Side-chain replacements in a nanobody against holo-[acyl-carrier-protein] synthase

The target is holo-[acyl-carrier-protein] synthase from Phycisphaerae, or possibly one domain of it. The site combines a helical surface, bearing aromatic and charged side chains, with a neighboring glycine-rich loop.

Target sequence: MIAHGIDITEVPRIASMLRDHGDAFWTRVYTPAERSYCEANPARCPEHAAARFAAKEAVFKALGTGWAGGVAWTDCEVVHEPSGRPAVVLRGRALEIARAMGITRWSLSLTHTESQAAASAIAS

Starting nanobody: QVQLQESGGGLVQAGGSLRLSCVASGRTLSSVVTVWFRQAPGKERKFVAAILGSNTYYAESVKGRFTISRDNAKNTVHLQMNSLKPEDTAVYYCHSKRKYDVVDYWGKGTQVTVSS

Computed backbone of the complex, before any changes:
């Protein structure tokens, strides 16, 4: 294990950002694929969006710079493996940092309730 | 109404120095991330340096040559650029960054040209 990050994100906060800013918040934070996944279940959309936000935060914490290291939110994309497990794909500045640290693999775990979403990211 | 204004660019010979400044209004720079990016003609913007609180971050290509700092009294972030190379020729942009920003706040850029 090279690094680890964990984050908890309040679902109502993400819900209000989505409600108040719409496409501006979506395109700033989420890839088109992530948005499509979240919007596929309208009743759970804020929970799924908050979980992905928490996942990106957990990954950026594991990189040691948090948000400050020049990364964009969309440098980190939550995807699904054929098994259905959530996984992380990095690009851009986040990928550069990860490579410099010798990171070759990410393990991601997500969970959420109506009020909170949590993510754990382990870099190896 | 966050506004950022870069200054200090110009033409300099290789090996020379320049000091860039980014002055902000509508936002206090001591409490957010300030990032310098640069963009050479036909290229994507590239990360140069960032400051948050007392922490500083640099691209590998500029470590040891460039220094980022902040003057809180003037709400200004500086980029001291020493030992300049022709490869440093670019428009340099100041960027202000906070977690829940919904728009990007960028200055208009300042041109740095390093002649050989």
């Amino acid at each position: 294990m090279i690094a680890h990050g964990i984050d908890i994100t309040e679902v109502p906060r993400i819900a209000s950002m989505l409600r108040d800013h719409g496409d501006a918040f979506w395109t700033r934070v989420y890839t088109p694929a992530e948005r499509s996944y979240c919007e596929a279940n309208p009743a759970r959309c804020p929970e799924h969006a908050a979980a992905r936000f928490a996942a990106k935060e957990a990954v950026f914490k594991a990189l040691g710079t948090g948000w400050a290291g020049g990364v964009a939110w969309t440098d980190c994309e939550v995807v699904h493996e054929p098994s259905g497990r959530p996984a992380v794909v990095l690009r851009g500045r986040a990928l550069e940092i990860a490579r410099a640290m010798g990171i070759t693999r990410w393990s991601l775990s997500l969970t959420h309730t109506e009020s909170q979403a949590a993510a754990s990211a382990i870099a190896s | 109404q966050v506004q950022l204004q870069e200054s200090g660019g110009g033409l300099v010979q290789a090996g020379g120095s320049l000091r860039l400044s980014c002055v902000a209004s509508g936002r206090t720079l001591s409490s957010v991330v300030t990032v310098w990016f640069r963009q050479a003609p036909g290229k994507e913007r590239k990360f140069v340096a960032a400051i948050l609180g007392s922490n500083t971050y640099y691209a590998e290509s500029v470590k040891g040559r460039f220094t980022i700092s902040r003057d809180n009294a003037k709400n200004t972030v500086h980029l001291q650029m020493n030992s300049l190379k022709p490869e440093d020729t670019a428009v340099y942009y100041c960027h202000s960054k906070r977690k829940y920003d919904v728009v990007d706040y960028w200055g208009k850029g300042t041109q740095v040209t390093v002649s050989s």

Residues are numbered sequentially along each chain, not by an antibody scheme. All structures here are computed, and every verdict on binding is a prediction drawn from a modeled interface, not a measurement.

At the start, the binder's Val33 (CDR1), Phe47 (framework), Leu52 and Tyr57 (both CDR2) lie along the target loop between Thr65 and Gly70. In CDR3, Lys97 hydrogen-bonds to that loop's backbone, Lys99 and Asp104 form salt bridges with target Glu57 and Arg28, and Tyr100 rests against the helices. Each candidate is built on the running best and compared with it.

The first candidate pairs L52N with Y57G and ranks lower, so the starting design stays. Leu52 had covered target Ala68 and Tyr57 had covered target Thr65, but the variant cannot be placed reliably. Losing nonpolar surface along the loop is a plausible cause, though the two replacements cannot be separated.

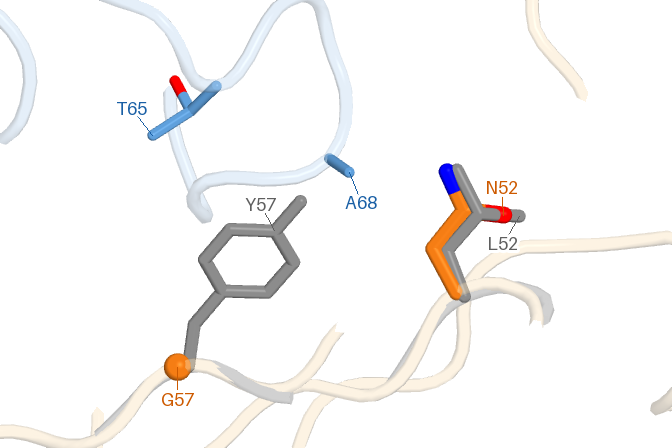
L52N and Y57G overlaid on the earlier pose near target Thr65 and Ala68, with old side chains gray, new ones orange and target residues blue. Here and below, any dashes link polar atoms that lie close in one sampled model; the description keeps to bonds found in a majority of the models.

V33M with K97F also ranks lower and is set aside. Val33 had touched target Ala68, while Lys97 had donated hydrogen bonds to the backbone of target Trp67 and Val71. A phenylalanine side chain cannot supply these, and methionine needs more room than valine. With the binding position now uncertain, either could be responsible.

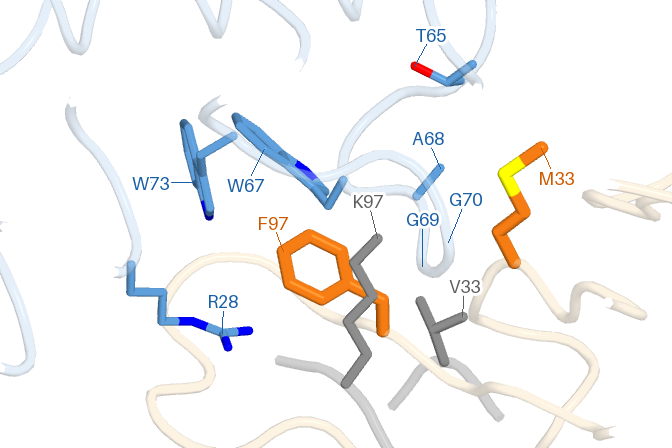
V33M and K97F near target Trp67, Ala68 and the surrounding loop.

L52F and G53R, both in CDR2, are predicted to bind better and become the running best. Phe52 meets target Ala68 as leucine did, but with a broader, flatter surface. The binder's Arg53 finds no lasting partner, while its Val102 gains contact with target Phe25.

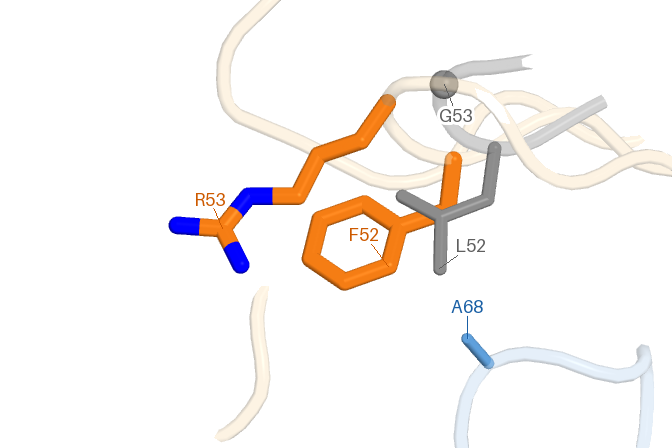
L52F and G53R with target Ala68.

F52L, which restores leucine while keeping Arg53, ranks far lower. The contact with target Ala68 gives way to an uncertain placement. Arg53 alone therefore does not account for the previous gain, and the ring, which stays, seems to suit this stretch of loop better than a branched chain.

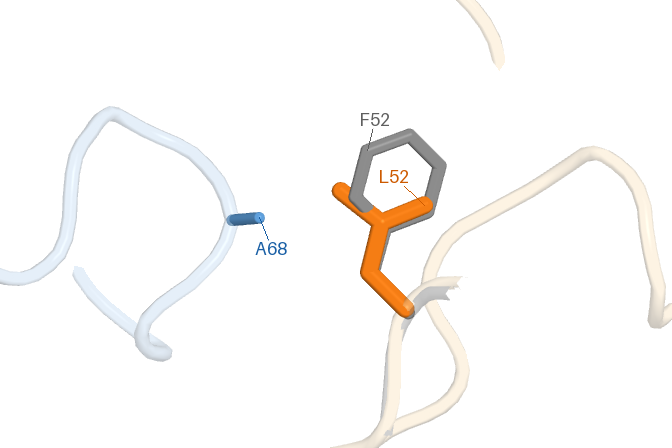
F52L overlaid on the earlier pose beside target Ala68.

The candidate carrying Y57T and D101R is predicted to bind far worse and is dropped. Tyr57 had spanned target Thr65, Ala68 and Gly69, a reach threonine lacks. Asp101 had hydrogen-bonded through its backbone to target Arg28, and an arginine there could bring like charges together. Both explanations are tentative, since no dependable arrangement emerges.

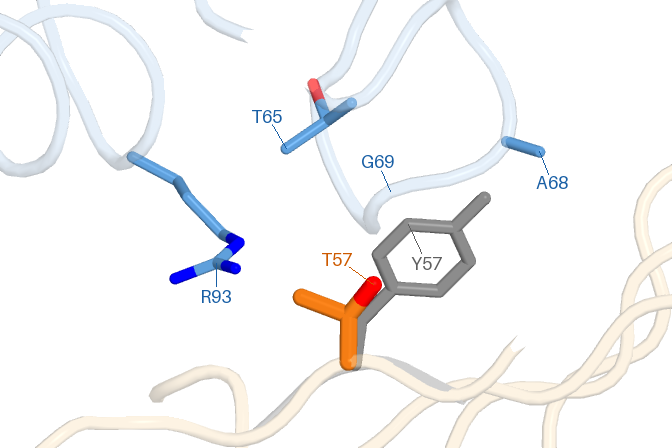
Y57T overlaid on the earlier pose near target Thr65, Ala68, Gly69 and Arg93.

K99Y alone ranks far lower, leaving the running best unchanged. Lys99 had laid its chain against target Phe53, Trp67 and Trp73 and paired its charge with Glu57. Tyrosine is bulkier and cannot form that salt bridge, which probably explains why the model no longer settles on a position.

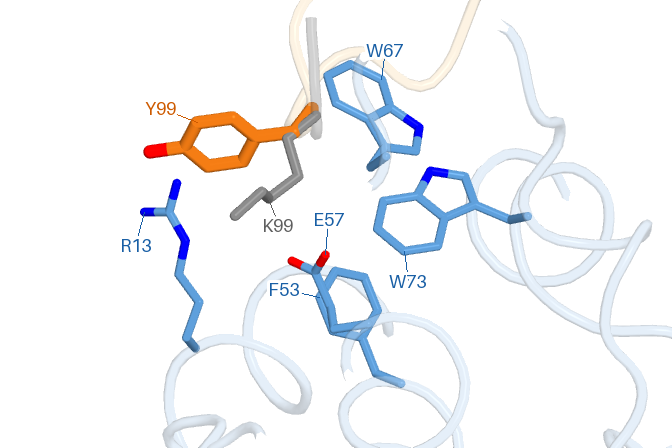
K99Y overlaid on the earlier pose among target Phe53, Glu57, Trp67 and Trp73.

V33A ranks higher and is carried forward. Alanine keeps valine's contacts with target Trp67 and Ala68. Nearby, the binder's Phe52 now reaches Trp67, although its Tyr57 loses Ala68. The smaller side chain may let the target loop settle closer to the ring at position 52.

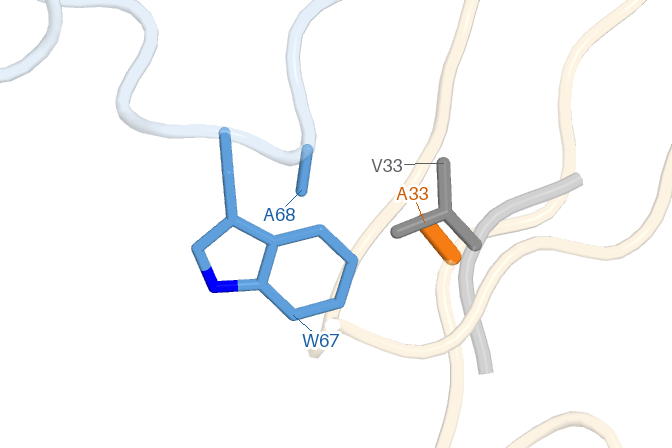
V33A beside target Trp67 and Ala68.

With Y58L in CDR2, the candidate ranks about the same, and tyrosine is retained. Tyr58 only grazes target Arg93 and leucine makes no persistent contact, so this position appears peripheral.

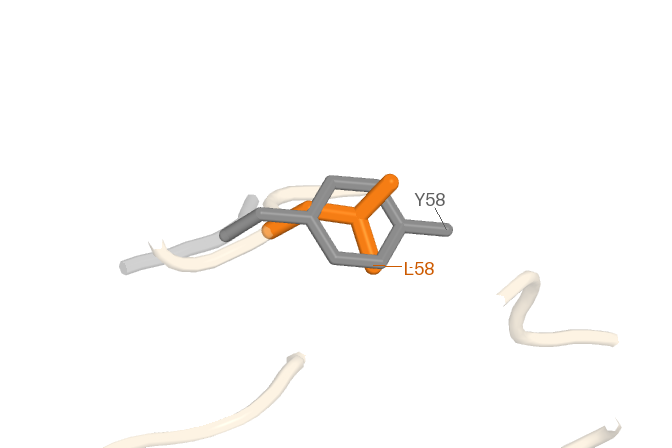
Y58L, with no target residue close enough to be drawn.

R98V combined with K99Y is predicted to bind far worse and is not kept. Arg98 had only brushed target Trp67, whereas Lys99 had held the salt bridge to target Glu57. The placement is again unreliable. Since K99Y did as much by itself, little can be learned about Val98.

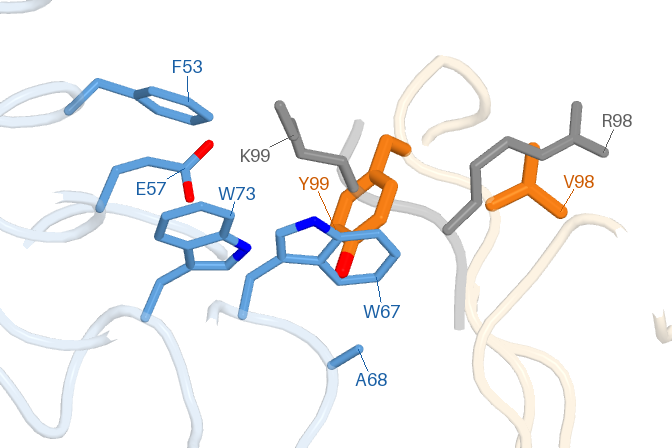
R98V and K99Y overlaid on the earlier pose near target Phe53, Glu57, Trp67 and Trp73.

Y100F is predicted to bind better and joins the running best. The ring keeps its contacts with target Arg13, Met17 and Phe53 and adds Phe25, while the binder's Val102 loses target Ala24. Only a hydroxyl is removed, which suggests that this largely hydrophobic pocket prefers a wholly nonpolar ring.

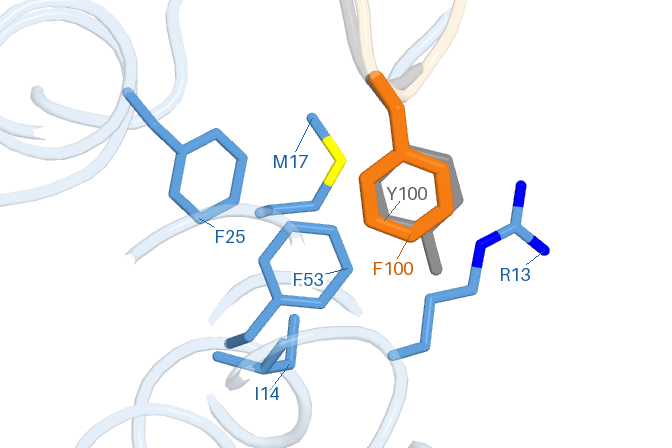
Y100F among target Arg13, Ile14, Met17, Phe25 and Phe53.

Together, K97R and R98L rank lower, so both original residues remain. Arg97 preserves the hydrogen bonds to the backbone of target Trp67 and Val71 and adds contact with Gly70. Leu98 skims Trp67 just as arginine did. These contacts do not explain the decline, and neither replacement is tested alone.

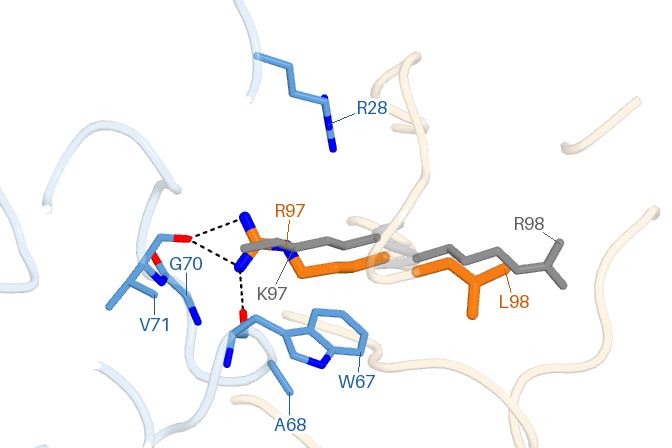
K97R and R98L near target Arg28, Trp67, Ala68, Gly70 and Val71.

V32S with F52Y ranks higher, and both are adopted. Position 32 in CDR1 has no regular target contact before or after, and Tyr52 lies against target Trp67 and Ala68 as phenylalanine did. The source of the gain is not evident from the contacts.

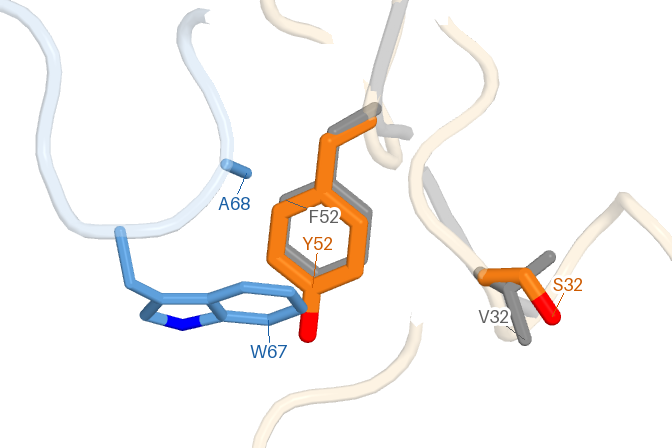
V32S and F52Y with target Trp67 and Ala68.

For A50V in CDR2, the prediction is far worse binding, and alanine stays. Ala50 had lightly touched target Ala68 and Gly69, and valine bears directly on Gly69. Because glycine offers only backbone, the branched side chain may hold the loop away from the binder's other residues.

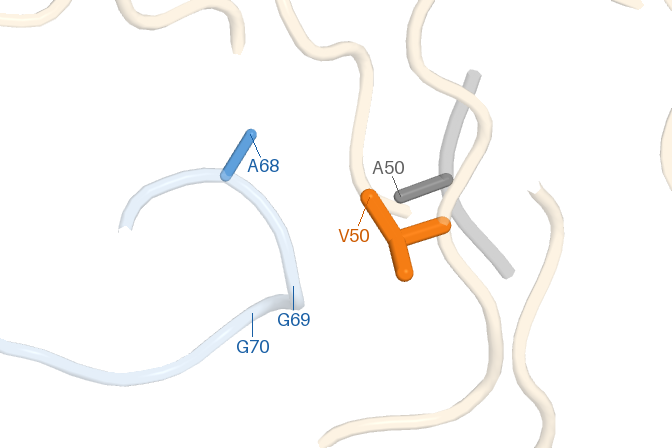
A50V beside target Ala68, Gly69 and Gly70.

Y57W ranks higher and becomes the running best. Tryptophan keeps tyrosine's contacts with target Thr65 and Gly69, regains Ala68 and hydrogen-bonds to the backbone of Gly64. The binder's Ala50 also closes onto Gly69. An indole offers both a wide face and an NH donor, which likely suits a loop with so much exposed backbone.

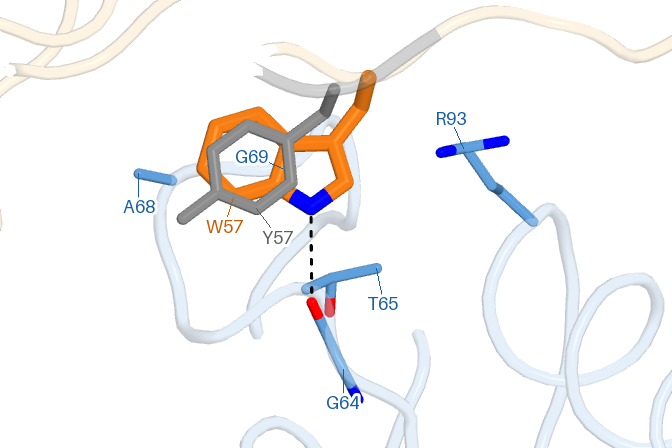
Y57W with target Gly64, Thr65, Ala68, Gly69 and Arg93.

Y52F plus V103N leaves the ranking essentially level, and neither is taken up. Phe52 touches the same target residues, Trp67 and Ala68. In CDR3, Asn103 forms a backbone hydrogen bond to target Arg28, which valine had only brushed. Unless the two effects cancel, neither this bond nor the Tyr52 hydroxyl matters much.

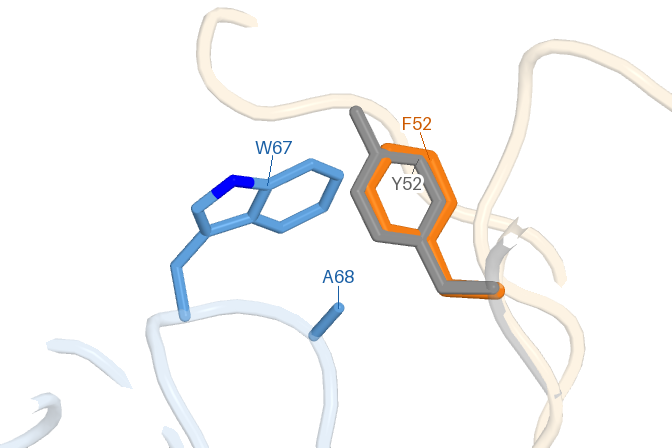
Y52F beside target Trp67 and Ala68.

The CDR1 pair A33M and V35Q ranks far lower and is discarded. Met33 still meets target Trp67 and Ala68. Gln35 hydrogen-bonds to the backbone of target Gly69, where valine had just grazed Ala68 and Gly70. However, the binder's Phe47 shifts from target Gly70 and Arg93 to Gly69, and its Ala50 loses Gly69. The added bulk seems to disturb the loop's fit, outweighing the new bond and a contact gained between binder Phe100 and target Ile14.

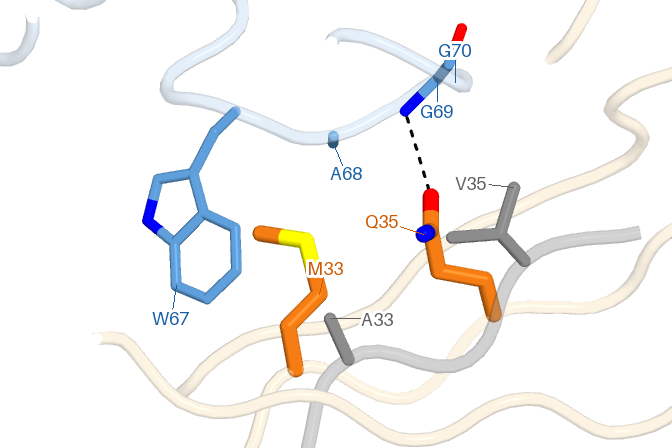
A33M and V35Q against target Trp67, Ala68, Gly69 and Gly70.

A33F with V103L is predicted to bind far worse, and the running best holds. Ala33 had sat against target Trp67 and Ala68, with Val103 at the fringe of target Arg28. The variant has no trustworthy placement. Crowding at position 33 would fit the earlier results, although Leu103 may contribute.

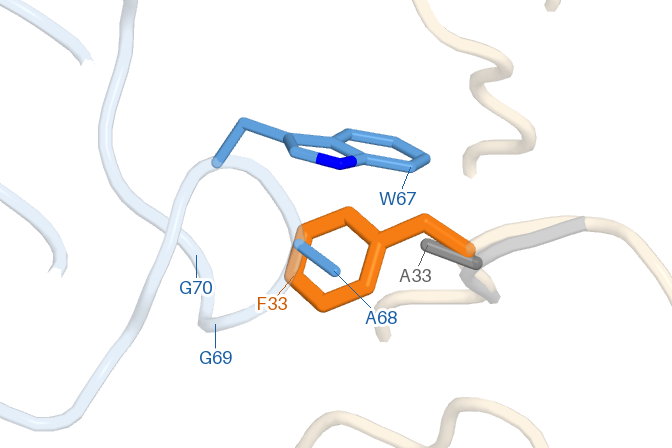
A33F overlaid on the earlier pose near target Trp67, Ala68, Gly69 and Gly70.

A50S ranks about the same and is not carried forward. Serine keeps alanine's contact with target Gly69 and adds a hydrogen bond to the backbone of Ala68, while the binder's Phe47 also reaches Gly69. Serine appears small enough to fit where valine does not, but its bond may only repay the cost of burying a hydroxyl.

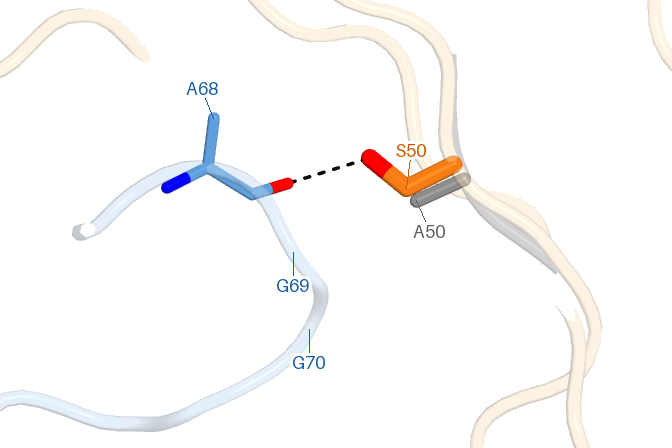
A50S beside target Ala68, Gly69 and Gly70.

The best design overall is the candidate that introduced Y57W. It differs from the start by V32S, V33A, L52Y, G53R, Y57W and Y100F, has a confidently modeled interface and is predicted to bind far better.

Final nanobody: QVQLQESGGGLVQAGGSLRLSCVASGRTLSSSATVWFRQAPGKERKFVAAIYRSNTWYAESVKGRFTISRDNAKNTVHLQMNSLKPEDTAVYYCHSKRKFDVVDYWGKGTQVTVSS

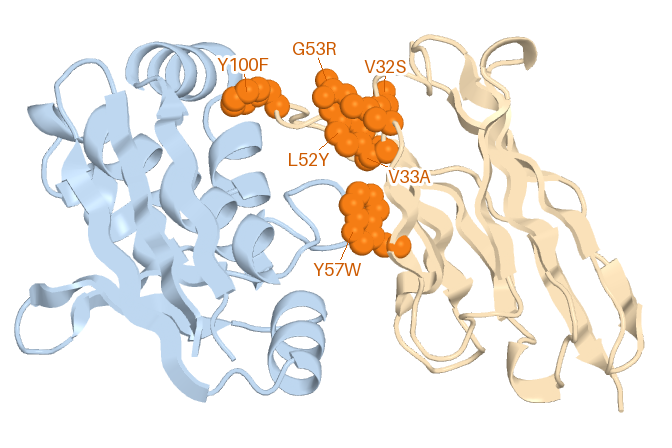
The whole final complex, with the target pale blue, the binder pale orange and side chains that differ from the start as orange spheres.

Along the target loop from Gly64 to Val71, the predictions favor large aromatic side chains beside small ones: phenylalanine or tyrosine at binder position 52, tryptophan at 57, alanine at 33, and alanine or serine at 50. Lys97 supplies hydrogen bonds to the loop backbone, and Phe47 covers target Gly70 and Arg93.

On the helical side, they favor lysine at binder position 99, running past target aromatics to Glu57, and phenylalanine at 100, in the pocket of target Arg13, Met17, Phe25 and Phe53. The binder's Asp101, Val102 and Asp104 complete the interface at target His21, Phe25 and Arg28, though none is varied alone.

The predictions argue against tyrosine at binder position 99, leucine at 52 and valine at 50. Bulk at 33 and small residues at 57 also look unfavorable, though these appear only in paired replacements. An extra hydrogen bond is no assurance of better predicted binding, and a close fit to the loop seems to count for more.